User: The target is a DUF3578 domain-containing protein.

Target sequence: MNTEDMLKELASLLNSFLIHPKFLEELRTLLKTDLKGKESIFFKILTTQLSNIKNFGSKIYTIDSNEILQGADGHYYSIHLQKSQFNVRLIVYINDENIPYFLCAFNERSGKNRTNYSTYTTVMKERINYFLGDDNYE

Starting nanobody, numbered sequentially: EVQLVESGGGLVQPGGSLRLSCAASGFIFRFYIMSWVRQAPGKGLEWIGKINPAGRTIYNPSLKSLVTISRDNSKNTLYLQMNSLRAEDTATYYCARVSPDNTDLEYWGQGTTVTVSS

Predicted starting complex, target first:
């Protein structure tokens, strides 16, 4: 399956979610690199974690090894898509109504259980502003 | 390749209404902020407004009583509803895709022309 066909399937799955365009670009890069040949396994765990996000909302950090991110306002989560072949993290903002916003995707290559998220602090705040900005959206 | 194709322009009488459409292809439309811009003959570009993926809008304050931006993500289509049209609304109307960092209009359509004249 080529990367564009995989992204179309992913977009269909994510139809009810708010997805930052840079998140999709990062997933596209991962599918061409770290996830090449591993797409079926990745898609399966992604589907499971998407269902978990819908079911658990802000309690998602209690599922698997998912995390609530320290040093943020309590709305940012790292969703772990981890198998022996890859360790992908999704940074997701979940608002008070349990609506998730998908902001960043990367493969954690250090082999550590705890990722240093400080390099993402500016980017995740910039990306949530794409949806929620200081402007008065109506 | 990213394509934006506007339609629905034409001749309309003062006081009339018109809905413009913008058909999007070559990208996953529902994930992008989209914008409308217009250019009257011999004038500069005038920003009309934008709509985010969740359907929330921001308008140019001078135009917000006259226009409504909407989107249909299932049809990959952006809309501009214009009411109570006046001769000064005569312009070419463009749809555009807002850059992911929300700072620029990175892809534009070719435009559709609206002429308000009796």
């Amino acid at each position: 399956m080529n990367t564009e066909d995989m992204l179309k399937e992913l977009a269909s799955l994510l139809n009810s979610f708010l997805i930052h365009p840079k998140f999709l670009e990062e997933l596209r890069t991962l599918l061409k690199t770290d996830l090449k040949g591993k797409e079926s396994i990745f898609f399966k765990i992604l589907t499971t974690q998407l269902s978990n996000i819908k079911n658990f909302g802000s309690k998602i950090y209690t599922i698997d090894s998912n995390e609530i991110l320290q040093g943020a306002d309590g709305h940012y989560y790292s969703i772990h898509l981890q198998k022996s072949q890859f360790n992908v993290r999704l940074i997701v903002y979940i608002n008070d109504e349990n609506i998730p916003y998908f902001l960043c995707a990367f493969n954690e290559r250090s082999g550590k259980n705890r990722t240093n998220y400080s390099t993402y602090t500016t980017v995740m705040k910039e990306r949530i502003n794409y949806f929620l900005g200081d402007d008065n959206y109506e | 390749e990213v394509q934006l194709v506007e339609s629905g322009g034409g001749l309309v009488q003062p006081g009339g209404s018109l809905r413009l459409s913008c058909a999007a292809s070559g990208f996953i439309f529902r994930f992008y902020i989209m914008s409308w811009v217009r250019q009257a003959p011999g004038k500069g570009l005038e920003w009309i407004g934008k709509i985010n993926p969740a359907g929330r809008t921001i308008y140019n304050p001078s135009l917000k009583s006259l226009v409504t931006i909407s989107r249909d993500n299932s049809k990959n289509t952006l809309y501009l509803q214009m009411n109570s049209l006046r001769a000064e609304d005569t312009a070419t109307y463009y749809c555009a895709r807002v850059s992911p960092d929300n700072t620029d209009l990175e892809y534009w359509g070719q435009g559709t022309t609206v002429t308000v004249s009796s």

Reply: The structures and binding outcomes here are computational estimates, and none has been measured.

User: Should the I58K mutant be considered a downgrade from the starting nanobody?

Reply: No, it is a predicted upgrade. In CDR2, I58 rests against the target's D135 and Y137, and lysine keeps the Y137 contact. No new salt bridge appears, but a positive charge may suit this acidic stretch of the target. I58K joins the parent sequence, on which the next mutant is built.

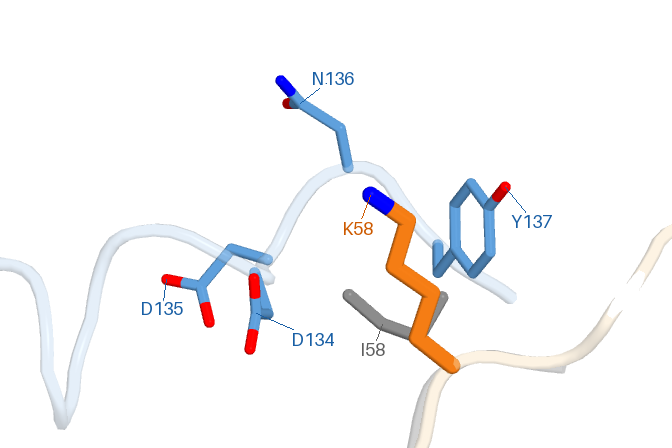
I58K is shown with the old side chain gray, the new one orange, and target residues D134, D135, N136 and Y137 blue. Dashes in these pictures mark polar contacts in a single prediction; some don't hold up in repeat predictions, and the text doesn't count them.

User: Does K58R improve binding to the target?

Reply: No, predicted binding is worse. Arginine touches the target's Y137 as lysine does, and also reaches N136, so the contacts do not explain the decline. Both residues are positive, which suggests that charge is not all that matters here. K58 stays.

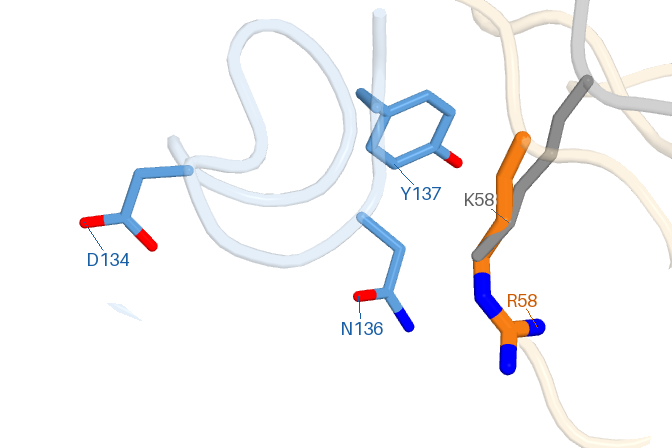
K58R is shown with target residues D134, N136 and Y137.

User: For P100L, which way does binding move, if at all?

Reply: Sharply downward, in the prediction. In CDR3, P100 lies against the target's P21 and K22 while its backbone hydrogen-bonds to H20. Leucine still touches P21 and K22 but loses that bond, perhaps because its larger side chain displaces the loop. The parent sequence keeps proline.

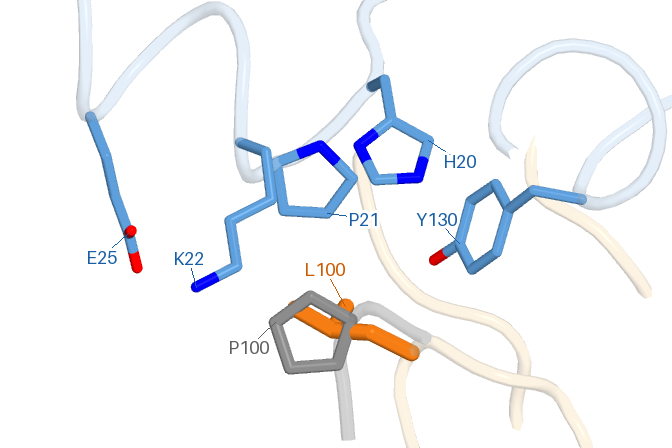
P100L is shown with target residues H20, P21 and K22.

User: Is P100M a downgrade from the parent sequence?

Reply: Yes, a large predicted downgrade, so it is dropped. The mutant cannot be placed reliably on the target, leaving its contacts unknown. Methionine is flexible, but may be too long for the spot proline occupies beside the target's H20, P21 and K22.

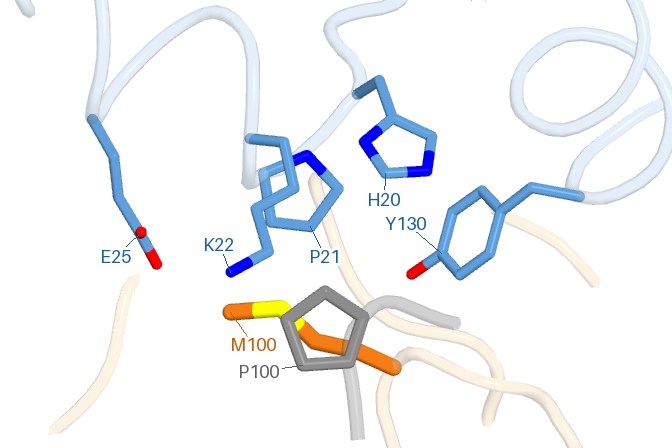
P100M is shown with target residues H20, P21 and K22.

User: Does Y32H improve binding?

Reply: No, it is expected to weaken binding. Either ring at this CDR1 position meets the target's P21, and the mutant adds CDR2 contacts with target N136 and Y137. Aromatic rings often stack well on proline, and the smaller, more polar histidine may do so less well. Y32 stays.

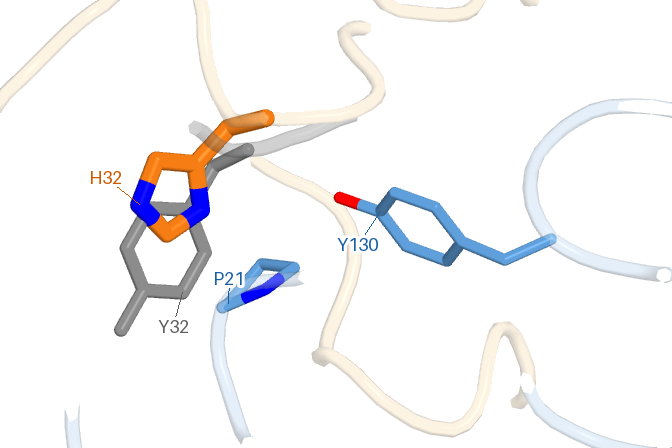
Y32H is shown with target residues P21 and Y130.

User: For I33L, what is the direction of any change?

Reply: Downward: modelled binding deteriorates. In CDR1, both residues contact the target's Y130 and hydrogen-bond to it through their backbone. The nanobody's framework K64 even gains a salt bridge to target E138. These contacts leave the loss unexplained, though isoleucine's branching near the backbone may fit better. I33 is retained.

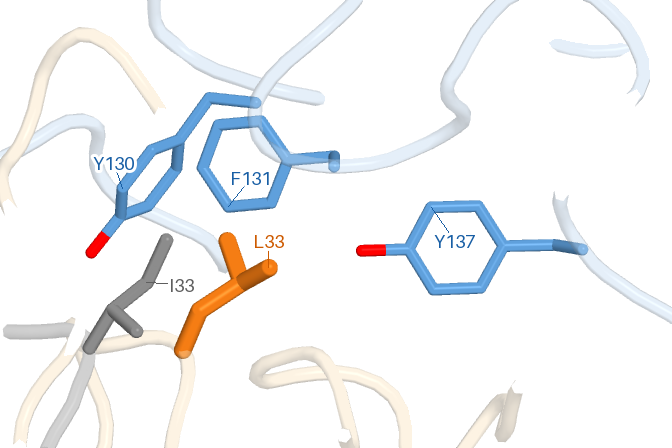
I33L is shown with target residues Y130, F131 and Y137.

User: Should P100R count as a downgrade?

Reply: Yes, a severe one by prediction, and it is set aside. Proline's contacts with target H20, P21 and K22 give way to an uncertain binding arrangement. Since charged arginine fares poorly alongside nonpolar leucine and methionine, bulk is the likelier shared problem.

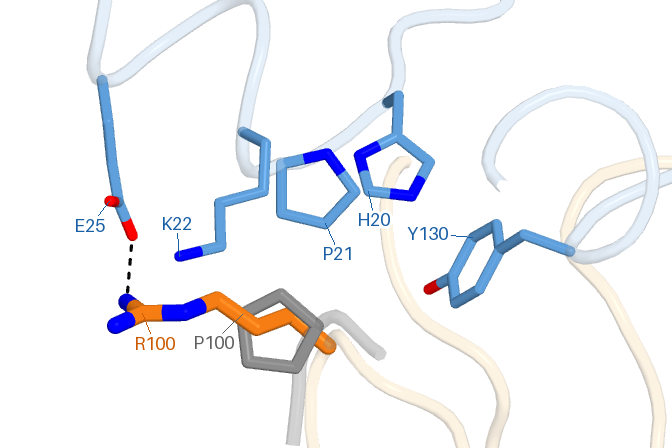
P100R is shown with target residues H20, P21, K22 and E25.

User: Does N52W strengthen binding?

Reply: No, computed binding is far worse. In CDR2, N52 hydrogen-bonds to the backbone of the target's F131, whereas the tryptophan mutant yields no dependable model of the complex. A bulky indole probably cannot replace a small amide so close to the target's main chain. N52 stays.

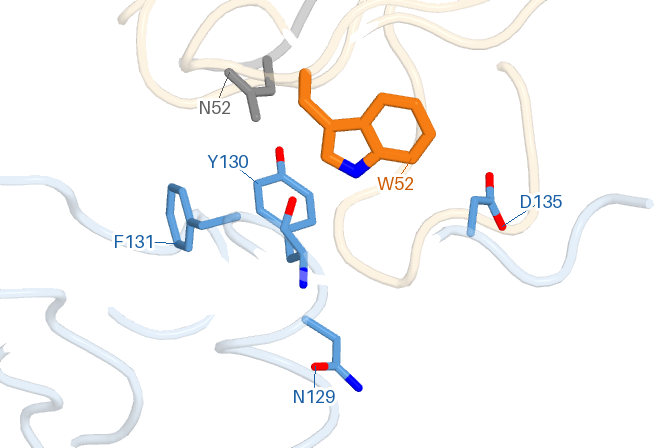
N52W is shown with target residues N129, Y130, F131 and D135.

User: For F31N, indicate the direction of any change in binding.

Reply: Downward, according to the prediction. In CDR1, F31 nestles against the target's I19 and L24, and its backbone bonds to Y130. Asparagine keeps that bond and the I19 contact but loses L24. A new hydrogen bond to I19's backbone and added CDR2 contacts with target Y137 do not compensate, suggesting that this patch prefers a nonpolar partner. The edit is dropped.

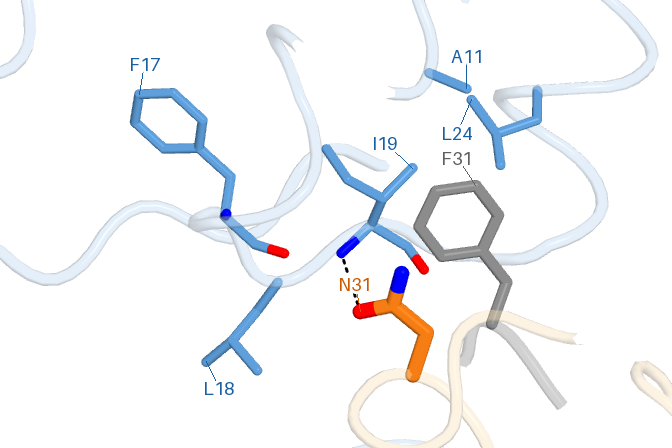
F31N is shown with target residues I19 and L24.

User: Is K50R a step down from the parent sequence?

Reply: No, it is predicted to be essentially a lateral move. In the parent sequence, K50 of CDR2 has no consistent partner. Arginine forms a salt bridge with the target's D134, while the nanobody's A54 and K58 gain contacts with target L18 and D134, respectively. The cost of shedding water from charged groups may offset the gain. K50 stays.

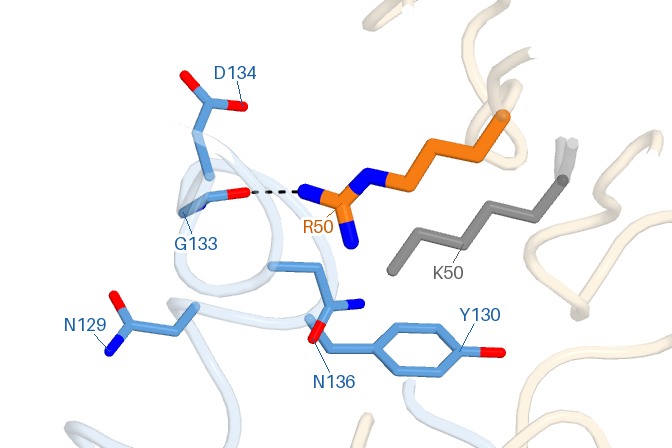
K50R is shown with target residues G133, D134 and N136.

User: Does S99Y improve binding?

Reply: No, predicted binding is much worse. S99 in CDR3 only grazes the target's Y130, and tyrosine finds no lasting contact, although the nanobody's K64 gains a salt bridge to target E138. The contacts do not account for the drop; the large ring might disturb the loop that presents P100. Serine is kept.

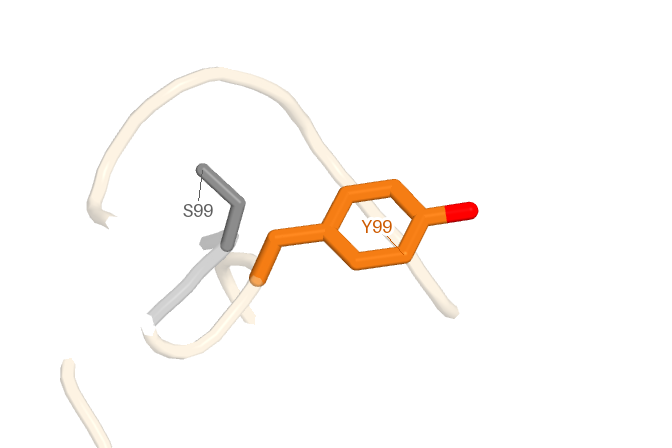
S99Y is shown with no target residue near enough to draw.

User: Which way, if either, does I28Y shift binding?

Reply: Neither: computed binding is about the same. I28 in CDR1 just brushes the target's L24, while tyrosine settles against A11 and L24, and CDR2 gains contacts with target Y137. The added surface brings no clear benefit, so I28 remains.

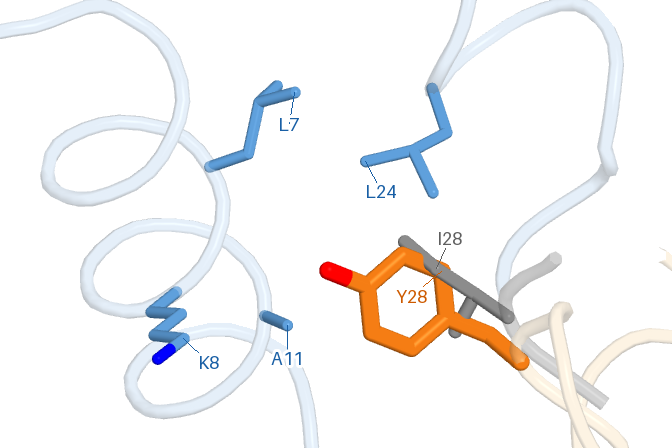
I28Y is shown with target residues L7, K8, A11 and L24.

User: Should F31L be considered a downgrade?

Reply: No, it is modelled as an upgrade. Leucine keeps phenylalanine's contact with target I19 and its backbone bond to Y130, while giving up L24. The nanobody's R30 gains a hydrogen bond to the backbone of target L14, and its K50 and N52 meet target Y137. Asparagine also loses L24 yet fares worse, so the advantage may lie in being compact while still hydrophobic. F31L is carried forward, making the parent sequence F31L/I58K.

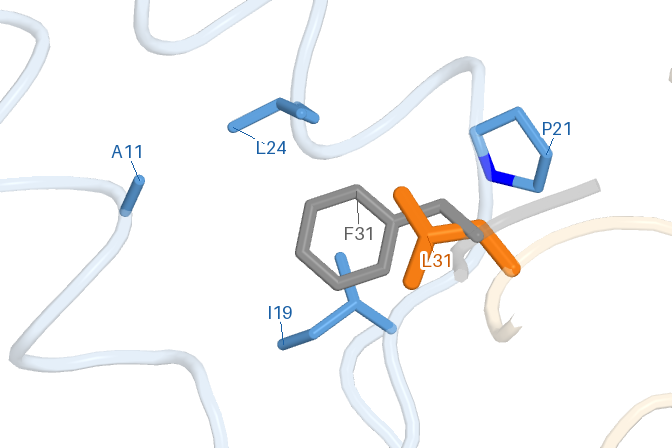
F31L is shown with target residues A11, I19, P21 and L24.

User: Does A54I improve binding?

Reply: Yes, predicted binding improves greatly. A54 in CDR2 scarcely reaches the target's L18, whereas isoleucine presses against both L18 and F131, plausibly covering hydrophobic surface that alanine leaves open. Nearby, the nanobody's N52 gains a hydrogen bond to the backbone of target Y130, and its R56 forms a salt bridge with target D134. Its K58 shifts its packing from target D135 and Y137 to E138. A54I joins the parent sequence.

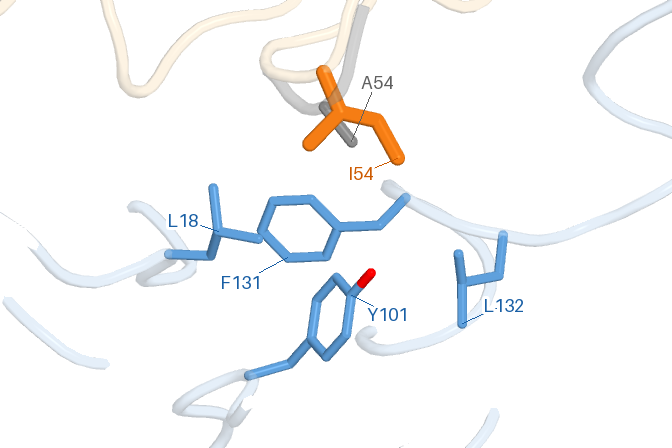
A54I is shown with target residues L18, Y101, F131 and L132.

User: For P100A, what is the direction of any change?

Reply: No clear change is predicted. Alanine preserves both the backbone bond to target H20 and the contacts with P21 and K22. This suggests that the position needs a small residue more than it needs proline's ring. The parent sequence keeps P100.

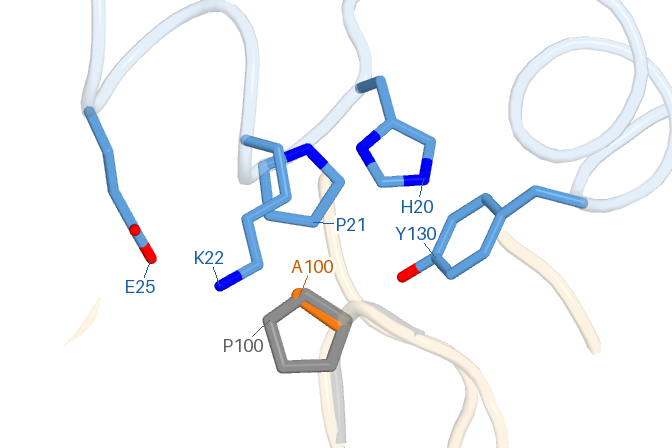
P100A is shown with target residues H20, P21 and K22.

User: Which design is best overall, and what does this target want from a binder?

Reply: F31L/A54I/I58K is best, with far better predicted binding than the start and a confidently modelled interface.

Its sequence: EVQLVESGGGLVQPGGSLRLSCAASGFIFRLYIMSWVRQAPGKGLEWIGKINPIGRTKYNPSLKSLVTISRDNSKNTLYLQMNSLRAEDTATYYCARVSPDNTDLEYWGQGTTVTVSS

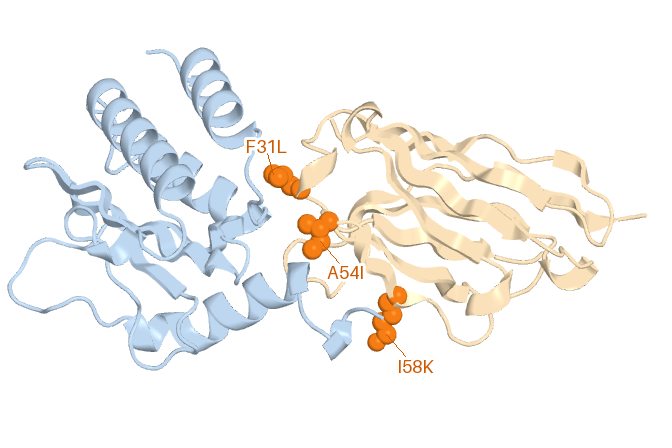
The whole F31L/A54I/I58K complex is shown with the target pale blue, the nanobody pale orange and the edited side chains as orange spheres.

The predictions favor well-fitted hydrophobic side chains on the nanobody: leucine at 31 against target I19, isoleucine at 54 against target L18 and F131, tyrosine at 32 against target P21, and isoleucine at 33 against target Y130. The nanobody's P53, never varied here, also meets target Y130 and F131.

Around these, they favor a small amide at 52 that bonds to the target's backbone, and lysine over isoleucine or arginine at 58, beside the target's acidic tail. The nanobody's R56 and K64 form salt bridges with that tail, and its R30 bonds to the backbone of target L14, N15 and F17, though no edit tests these three.

Position 100 does best with proline or alanine, which preserve the bond to target H20. The predictions argue against bulky residues at 52, 99 and 100, polar asparagine at 31, histidine at 32 and leucine at 33.